Side-chain changes in an antibody Fv against a phage protein

The antibody covers a surface of its target, a phage protein, made up of several helices and a short strand. Aromatic and aliphatic side chains lie there among charged ones, and the strand offers backbone groups for hydrogen bonding. Nothing here was measured in an experiment: the structures and all effects on binding are computed predictions.

Target sequence: MTMICAKEFAEWLRHRFSSDTKGVSLTREDVNHLTGRQRLDPGFVNDVHYELMQYGMAFVTDTSRENFYLIPVSQAENWRERLEYHFEKELFCNIIPIEKSG

Starting Fv: VH: QVQLVQSGAEVKKPGASVKVSCKASGYTFTRHNMHWVRQAPGQGLEWMGYIDPDDGDTNYHQNFKDRVTMTRDTSISTAYMELSRLRSDDTAVYYCARGSGSIVLAYLFDPWGQGTTVTVSS VL: DIVMSQSPSSLSASVGDRVTITCKSSQSVTDSMMGMKFLAWYQQKPGKSPKLLIYWGSKLYSGVPDRFSGSGSGTDFTLTISSLQPEDFATYYCQQYLTGATFGQGTKLEIK

Here is the predicted structure of the unmutated complex.
């Protein structure tokens, strides 16, 4: 199983889902399986988010850290409120300083 | 327990329309697309389309897009599929099926409804 | 649409037998960048709706007995039942979910 770096995963997400204007979700299990990882360290997740921001997209997680959301930030007005209502989850806001750990 | 319960069997004449309902329970109705799949007698499975129950947005397979309408009523967690201008080859069992909430598994179906037999008399 | 073809169309087997069903897609259902296999298998018993067995080509869905296994890559995939049980006599469908949903025509497994 080949481990996928954050840049490669971000590019894959962008190419496959960039036309989704409503935001989409993945589970931690899905991300682990897609990237060949047993665990997702916060540094990897932040790096994926960072890579996507240059394309007007964000990769965020909820407070449970079991779900991830790929969302268009160019529609940033009320996106957090809209997605928290839709998914009934509190989202982490990646506008706050990104931490690398791992 | 996640359940999809469909309306009962229908017998229709050619040229009529049929509307099948699918009532969902045991999960948050708006978080999963609802798909419709049909199966003609002795035949395989044919995907027809889906509805996003959150906003009512639909995606229909090209073969059905000019005859099918998918709707939902979120207040009773129920999806509907209406097929118009029925022909004898529309005789089939029609299933609703829940897609995954995860986008990479959006076209995986679990559970399925029990099916609704629609017979178009020739 | 990606066309899915199964073989055989039907087969007869005895309880305890090892059974293999194949599925071929008209184009790769393996994502070239990630290597993920967007292929699932379903079981349908007479008069019942389909039941998900396997996804990602080889991953067992929750509650599915481990006598079921999936393998394959690219365009060629296999469902294997290692020791048939009486409850396994059914029709089996492969499905791709890379782009939309398309199903194989089915393989009917009958008791000999």
């Amino acid at each position: 199983m080949t481990m996928i770096c954050a840049k490669e995963f971000a590019e894959w997400l962008r190419h496959r889902f960039s036309s989704d204007t409503k935001g989409v979700s993945l589970t931690r299990e899905d991300v682990n399986h897609l990237t060949g990882r047993q665990r997702l360290d916060p540094g990897f997740v932040n790096d994926v988010h960072y890579e996507l921001m240059q394309y007007g997209m964000a990769f965020v997680t909820d407070t449970s850290r079991e779900n991830f959301y790929l969302i268009p930030v160019s529609q940033a007005e009320n996106w957090r409120e809209r997605l928290e209502y839709h998914f009934e989850k509190e989202l982490f806001c990646n506008i706050i300083p990104i931490e690398k750990s791992g | 327990q996640v359940q999809l319960v469909q309306s009962g069997a229908e017998v229709k004449k050619p040229g009529a329309s049929v509307k099948v309902s699918c009532k969902a329970s045991g999960y948050t109705f708006t978080r999963h697309n609802m798909h419709w799949v049909r199966q003609a007698p002795g035949q395989g499975l044919e995907w027809m389309g889906y509805i996003d129950p959150d906003d009512g947005d639909t995606n229909y397979h090209q073969n059905f897009k000019d005859r099918v309408t998918m709707t939902r009523d979120t207040s009773i967690s129920t999806a509907y599929m209406e097929l118009s201008r029925l022909r004898s080859d529309d005789t089939a069992v029609y299933y609703c099926a829940r897609g995954s909430g995860s986008i990479v598994l959006a076209y995986l179906f679990d559970p399925w409804g029990q099916g609704t037999t629609v017979t178009v008399s020739s | 649409d990606i066309v899915m073809s199964q073989s055989p169309s039907s087969l007869s087997a005895s309880v305890g037998d090892r059974v293999t069903i194949t599925c071929k897609s008209s184009q790769s259902v393996t994502d070239s960048m990630m290597g993920m296999k967007f292929l699932a298998w379903y079981q349908q018993k007479p008069g019942k709706s389909p039941k998900l067995l396997i996804y990602w080509g080889s991953k067992l869905y929750s509650g599915v007995p481990d006598r079921f296994s999936g393998s394959g890559s690219g365009t060629d995939f296999t469902l294997t039942i290692s020791s048939l049980q009486p409850e396994d006599f059914a029709t089996y469908y492969c499905q791709q979910y890379l782009t939309g949903a398309t199903f194989g025509q089915g393989t009917k497994l009958e008791i000999k």

Numbering is sequential along each chain and follows no antibody scheme. Antibody residues are marked VH or VL, and unmarked residues belong to the target.

In the starting model, CDR-H3 lay against the target strand around Ser25 and reached the nonpolar side chains of Trp12, Phe17, Val24, Leu26 and Leu34. Aspartates in CDR-H2 met Lys22 and His86, while CDR-L1 covered the area around Trp12, His33 and Leu34. Each variant was made from the baseline, meaning the best design up to that point, and compared with it.

1. VH Asp52Leu, in CDR-H2, was expected to reduce affinity. The aspartate had formed a salt bridge with target Lys22, alongside VH Asp55 and VH Asp57. Leucine is similar in size but uncharged, so the loss of that pairing is a plausible cause. The variant could not be placed reliably on the target, which left its new contacts unknown, and the starting design remained the baseline.

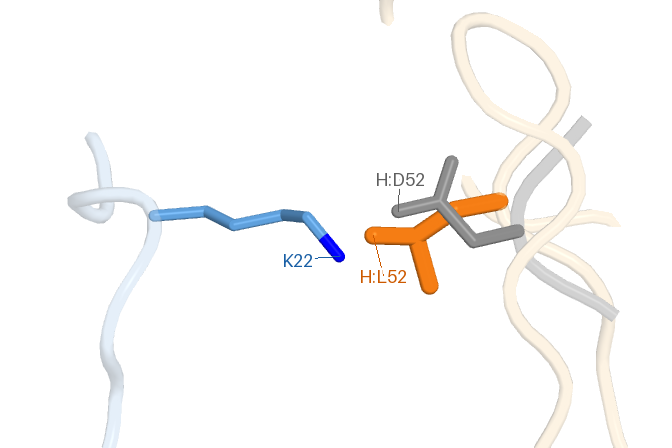
VH Asp52Leu beside target Lys22, with the old side chain in gray, the new one in orange and the target in blue. Only one of the repeated predictions is pictured each time, with dashes for its possible hydrogen bonds; the text follows the consensus of the predictions, so the two can differ.

2. VH Met34Ile, in CDR-H1, left predicted affinity about the same. Neither side chain made a lasting contact with the target. Exchanging one nonpolar residue for another outside the contact surface apparently altered little, and methionine was retained.

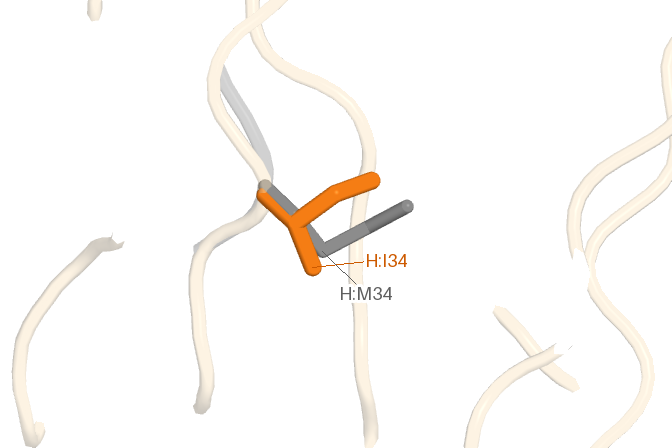
VH Met34Ile, with no target residue near enough to be drawn.

3. For VH Asp54Ser, in CDR-H2, the predicted effect was neutral. Aspartate had rested against target His86 and formed a hydrogen bond to it, whereas the shorter serine only grazed that residue. This suggests that the bond contributed little, as often happens where water can take the place of a polar partner. The baseline stayed as it was.

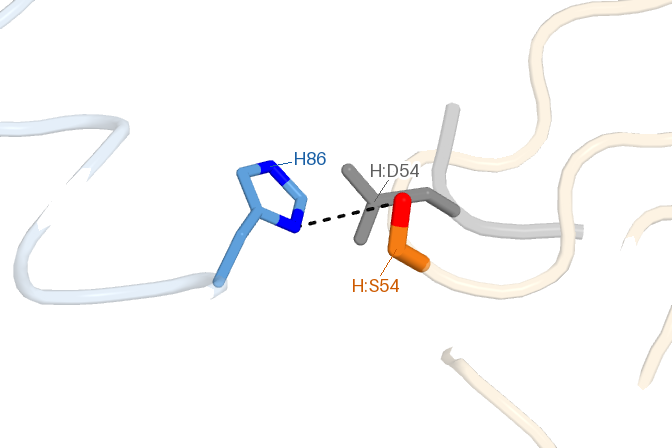
VH Asp54Ser beside target His86.

4. VH Ile103Pro, in CDR-H3, was predicted to destabilize the complex severely. Isoleucine had contacted target Phe17, Val24 and Leu26, and its backbone had hydrogen bonded to that of Ser25. Proline has no amide hydrogen and restricts backbone shape, so it probably disrupted this pairing with the strand. The model gave no dependable arrangement in which to check that idea, and the change was dropped.

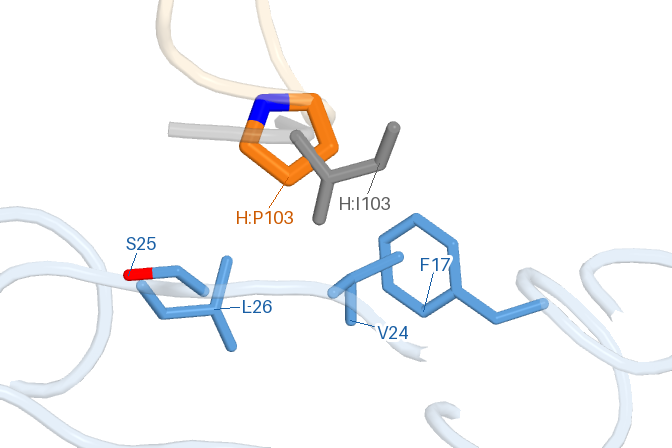
VH Ile103Pro with target Phe17, Val24, Ser25 and Leu26.

5. VH Arg31Tyr, in CDR-H1, brought neither a predicted gain nor a loss. Arginine had leaned on target Phe87. Tyrosine lay against both His86 and Phe87 and made hydrogen bonds to the backbone of His86, Phe87 and Glu88. Added contacts need not add stability, since polar groups must shed water to form them. Arginine stayed in the baseline.

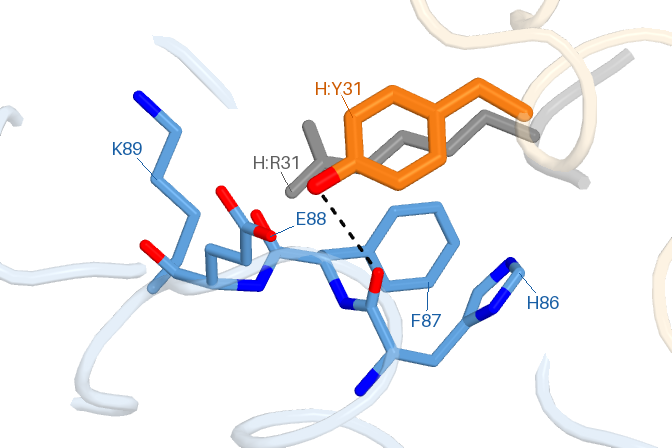
VH Arg31Tyr with target His86, Phe87, Glu88 and Lys89.

6. VH Ile103Ala, in CDR-H3, was expected to enhance affinity. Alanine preserved the backbone hydrogen bonding with target Ser25 and still touched Phe17 and Val24, although it no longer reached Leu26. One interpretation is that the bulky, beta-branched isoleucine fitted awkwardly where the two backbones approach each other. This variant became the baseline.

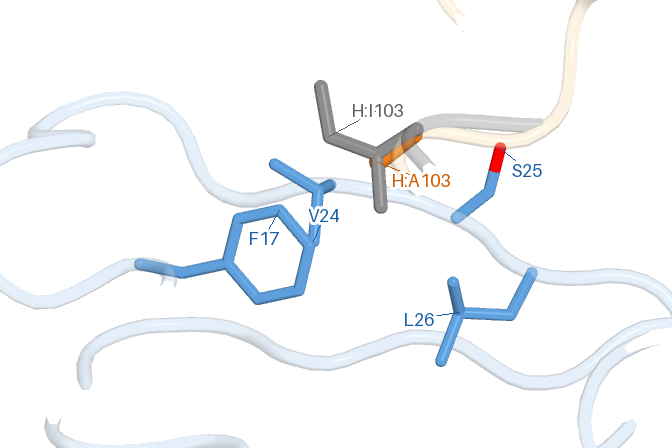
VH Ile103Ala with target Phe17, Val24, Ser25 and Leu26.

7. VH Gly101Leu, in CDR-H3, made no appreciable difference to predicted affinity. The backbone hydrogen bond to target Ser25 survived, but the added side chain found no partner. Elsewhere, VL Met33 lost a contact with Glu11. The position seemed to have room for leucine without benefiting from it, and glycine was kept.

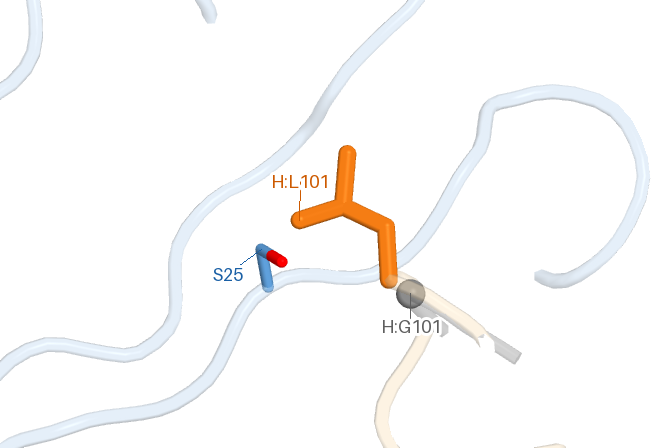
VH Gly101Leu beside target Ser25.

8. VL Met34Val, in CDR-L1, was predicted to stabilize the complex. In the baseline, methionine had reached target Ile4, Phe9, Trp12 and Leu34, of which valine retained only Trp12 and Leu34. Meanwhile VL Met33 shifted from Glu11 to Glu8, and VL Trp56 lost contact with His33. These contacts alone do not explain the gain, although a shorter, less flexible side chain may be easier to hold in place. The change was carried forward together with VH Ile103Ala.

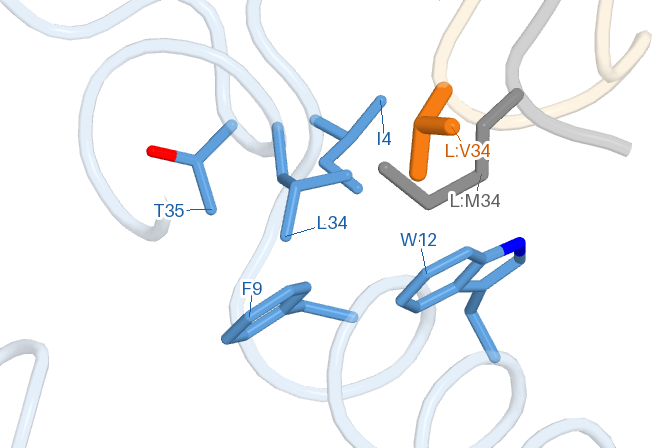
VL Met34Val with target Ile4, Phe9, Trp12, Leu34 and Thr35.

9. VH Arg31Tyr, now made on the updated baseline, had a neutral predicted effect. This time tyrosine traded the arginine's contact with target Phe87 for packing and a hydrogen bond at His86. The same change thus gave different contacts in two backgrounds and an advantage in neither, so it was not adopted.

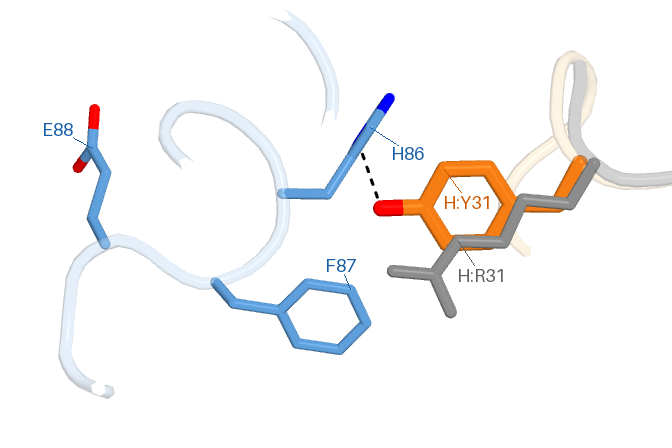
VH Arg31Tyr with target His86, Phe87 and Glu88.

10. With VH Arg31His, expected affinity stayed about level. Histidine rested against target Phe87 as arginine had, while VL Met36 lost a contact with Met1. A compact, mostly uncharged ring appeared to serve as well as a long cationic side chain, which argues against a need for positive charge here. The baseline was unchanged.

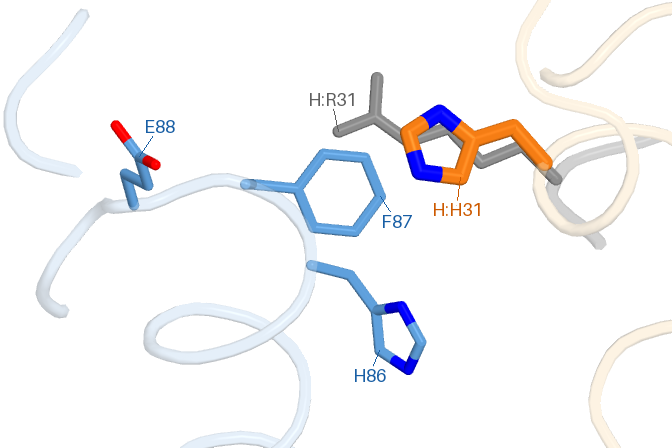
VH Arg31His with target His86, Phe87 and Glu88.

11. VH Arg31Gly was predicted to leave the complex about as stable as before. Removing the side chain ended the contact with target Phe87 and left the position without a consistent partner, while VH Asp55 gained packing against Lys22. Taken with tyrosine and histidine, glycine suggested that this side chain contributed little to the interface. Arginine was again retained.

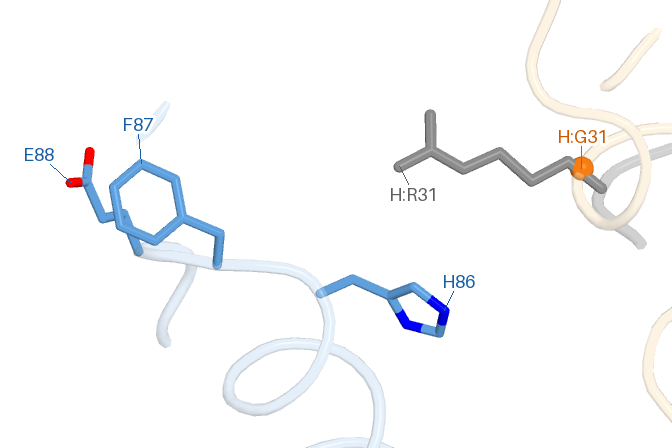
VH Arg31Gly with target His86, Phe87 and Glu88.

12. VL Asp31Trp, in CDR-L1, produced a large predicted loss. Aspartate had lain against target Trp12 and formed a hydrogen bond with it. The new tryptophan touched Ile4, Trp12 and Leu34 but lacked that bond. In addition, VL Met33 and VL Val34 came away from Trp12, and VL Met36 from Met1. The large ring probably made its own contacts at the expense of its neighbors, and it was not kept.

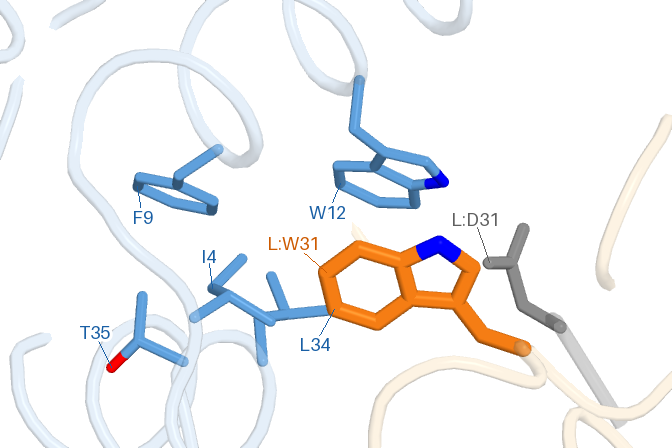
VL Asp31Trp with target Ile4, Phe9, Trp12, Leu34 and Thr35.

13. The predicted effect of VH Leu105Tyr, in CDR-H3, was strongly negative. Both leucine and tyrosine made only glancing contact with target Asp30. The difference appeared at the adjacent VH Val104, which lost its contacts with Trp12, Phe17 and Leu34. Leucine may therefore support the loop shape that seats this valine on the hydrophobic patch. It remained in the baseline.

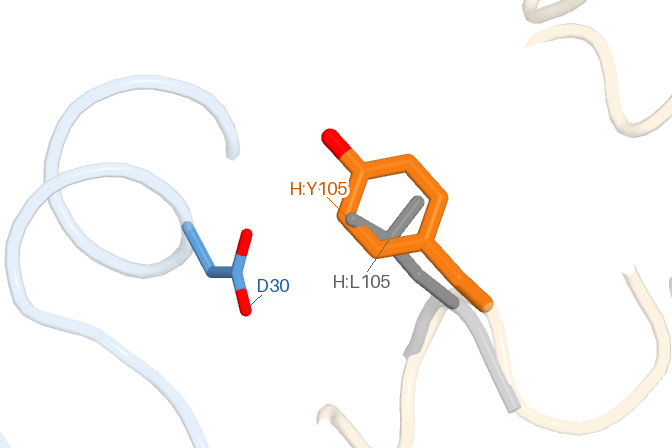
VH Leu105Tyr beside target Asp30.

14. VH Ser102Arg, in CDR-H3, was expected to reduce affinity greatly. Serine had hydrogen bonded to target Asp30. Arginine formed no salt bridge with that carboxylate and merely brushed Ser25. VH Gly101 and VH Ala103 both lost their backbone bonds to Ser25, although the alanine gained contact with Leu26, and VL Met33 left Glu8. The long side chain probably could not fit without pushing the loop out of its pairing with the strand. Serine was kept.

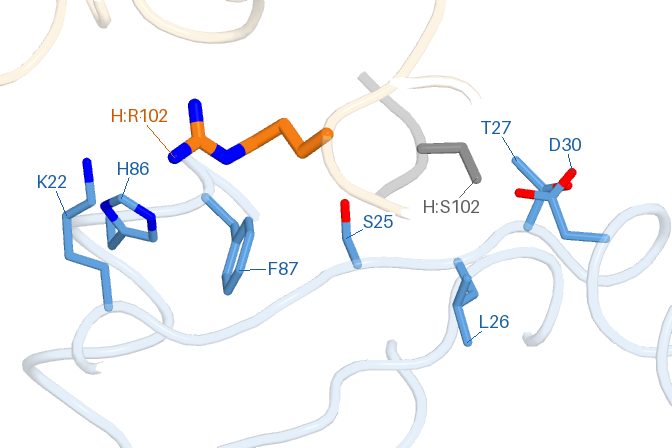
VH Ser102Arg with nearby target residues, including Ser25, Leu26, Thr27 and Asp30.

15. VL Leu98Tyr, in CDR-L3, gave a predicted gain. Leucine had engaged target Arg16 only through a backbone hydrogen bond. Tyrosine preserved that bond and also settled against the arginine. Aromatic rings associate well with both the flat guanidinium group and the aliphatic stem of arginine, which may explain the benefit. The change joined VH Ile103Ala and VL Met34Val in the baseline.

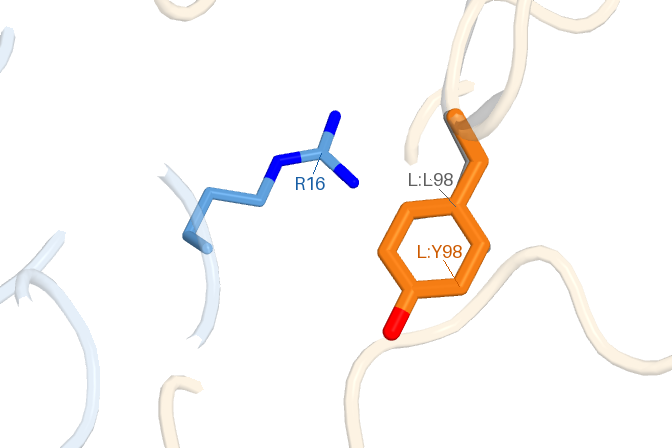
VL Leu98Tyr beside target Arg16.

16. VL Asp31Phe, in CDR-L1, was predicted to destabilize the complex strongly. Phenylalanine contacted target Ile4 and Trp12 but could not replace the aspartate's hydrogen bond. VL Val34 lost contact with Trp12, and VH Val104 with Trp12 and Phe17. As with tryptophan at this position, an aromatic ring seemed to remove a polar anchor and disturb the surrounding packing. These variants could not separate the two effects, and aspartate stayed.

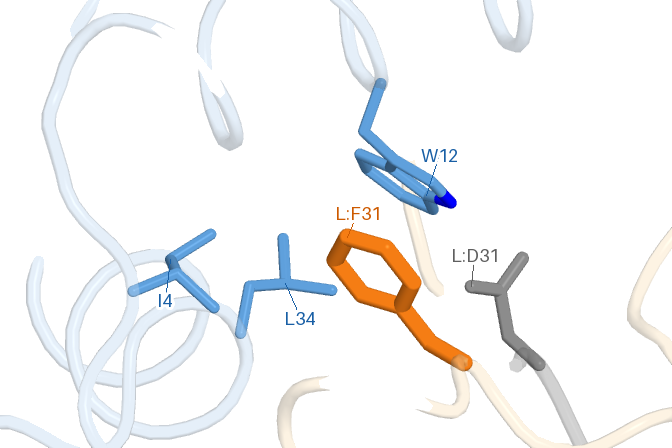
VL Asp31Phe with target Ile4, Trp12 and Leu34.

17. For VL Tyr97Lys, in CDR-L3, the predicted loss was large. Either residue made only marginal contact with target Arg16. Elsewhere, VH Asp54 gained a salt bridge to Arg82 and VL Trp56 regained contact with His33, so the contacts do not account for the result. The tyrosine may help support the antibody's own loops in a way that a flexible, charged lysine cannot. The change was discarded.

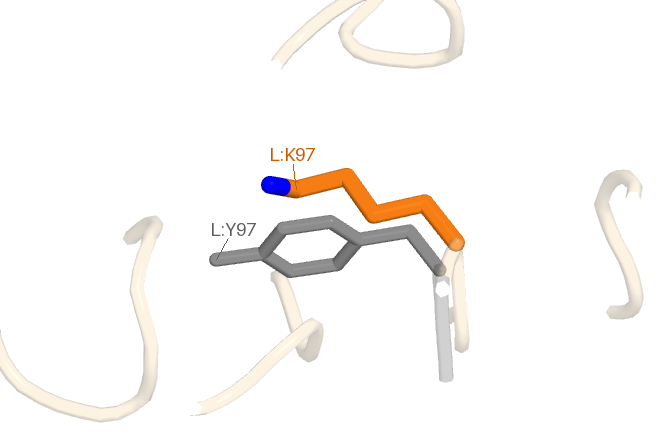
VL Tyr97Lys, with no target residue close enough to be shown.

18. VH Ala103Asp, in CDR-H3, left expected affinity essentially unchanged. Aspartate kept the contacts with target Phe17 and Val24 and the backbone pairing with Ser25. Its side chain added a hydrogen bond to the Ser25 backbone, while VH Gly101 lost its bond to that residue, so the two effects may have offset each other. The position apparently did not require a nonpolar side chain. Alanine was retained.

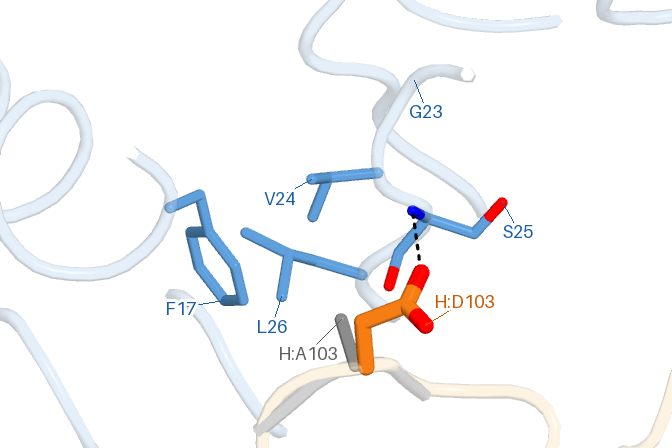
VH Ala103Asp with target Phe17, Gly23, Val24, Ser25 and Leu26.

The best design overall was variant 15, which combined VH Ile103Ala with VL Met34Val/Leu98Tyr. It showed a large predicted gain over the starting Fv, and its interface was modelled with confidence.

Final Fv: VH: QVQLVQSGAEVKKPGASVKVSCKASGYTFTRHNMHWVRQAPGQGLEWMGYIDPDDGDTNYHQNFKDRVTMTRDTSISTAYMELSRLRSDDTAVYYCARGSGSAVLAYLFDPWGQGTTVTVSS VL: DIVMSQSPSSLSASVGDRVTITCKSSQSVTDSMVGMKFLAWYQQKPGKSPKLLIYWGSKLYSGVPDRFSGSGSGTDFTLTISSLQPEDFATYYCQQYYTGATFGQGTKLEIK

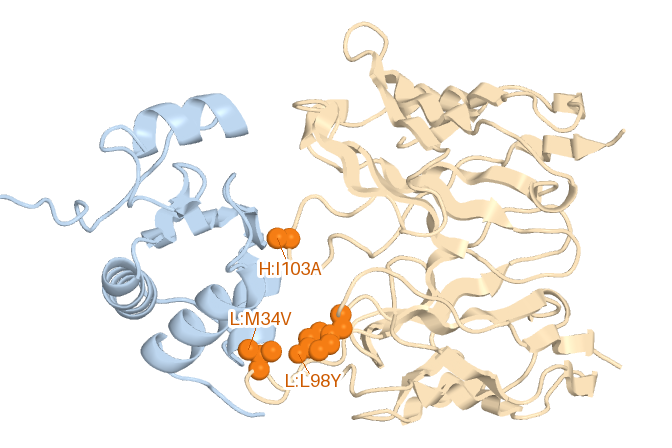
The whole final complex, with the target in pale blue, the antibody in pale orange and the side chains changed by VH Ile103Ala and VL Met34Val/Leu98Tyr as orange spheres.

Against this target, the predictions favor a CDR-H3 that pairs its backbone with target Ser25 and seats VH Val104 among Trp12, Phe17, Leu26 and Leu34. VH position 103 is best served by a short side chain on a backbone free to hydrogen bond: alanine outperformed isoleucine, and aspartate did about as well as alanine. The small, polar VH Ser102 suits Asp30, and VH Leu105 appears to support the loop.

In the light chain, the predictions favor a small hydrogen-bond acceptor facing Trp12, as VL Asp31 provides, a compact nonpolar residue such as VL Val34 against Trp12 and Leu34, and an aromatic ring such as VL Tyr98 against Arg16. In CDR-H2 they favor negative charge around Lys22, although only VH Asp52 was varied among the aspartates that paired with it. VH positions 31, 34, 54 and 101 tolerated the changes tried without benefit.

The predictions argue against proline at VH 103, arginine at VH 102, aromatic rings at VL 31 and a nonpolar replacement for VH Asp52. They also warn against tyrosine at VH 105 and lysine at VL 97, where residues that scarcely met the target were nonetheless costly to replace.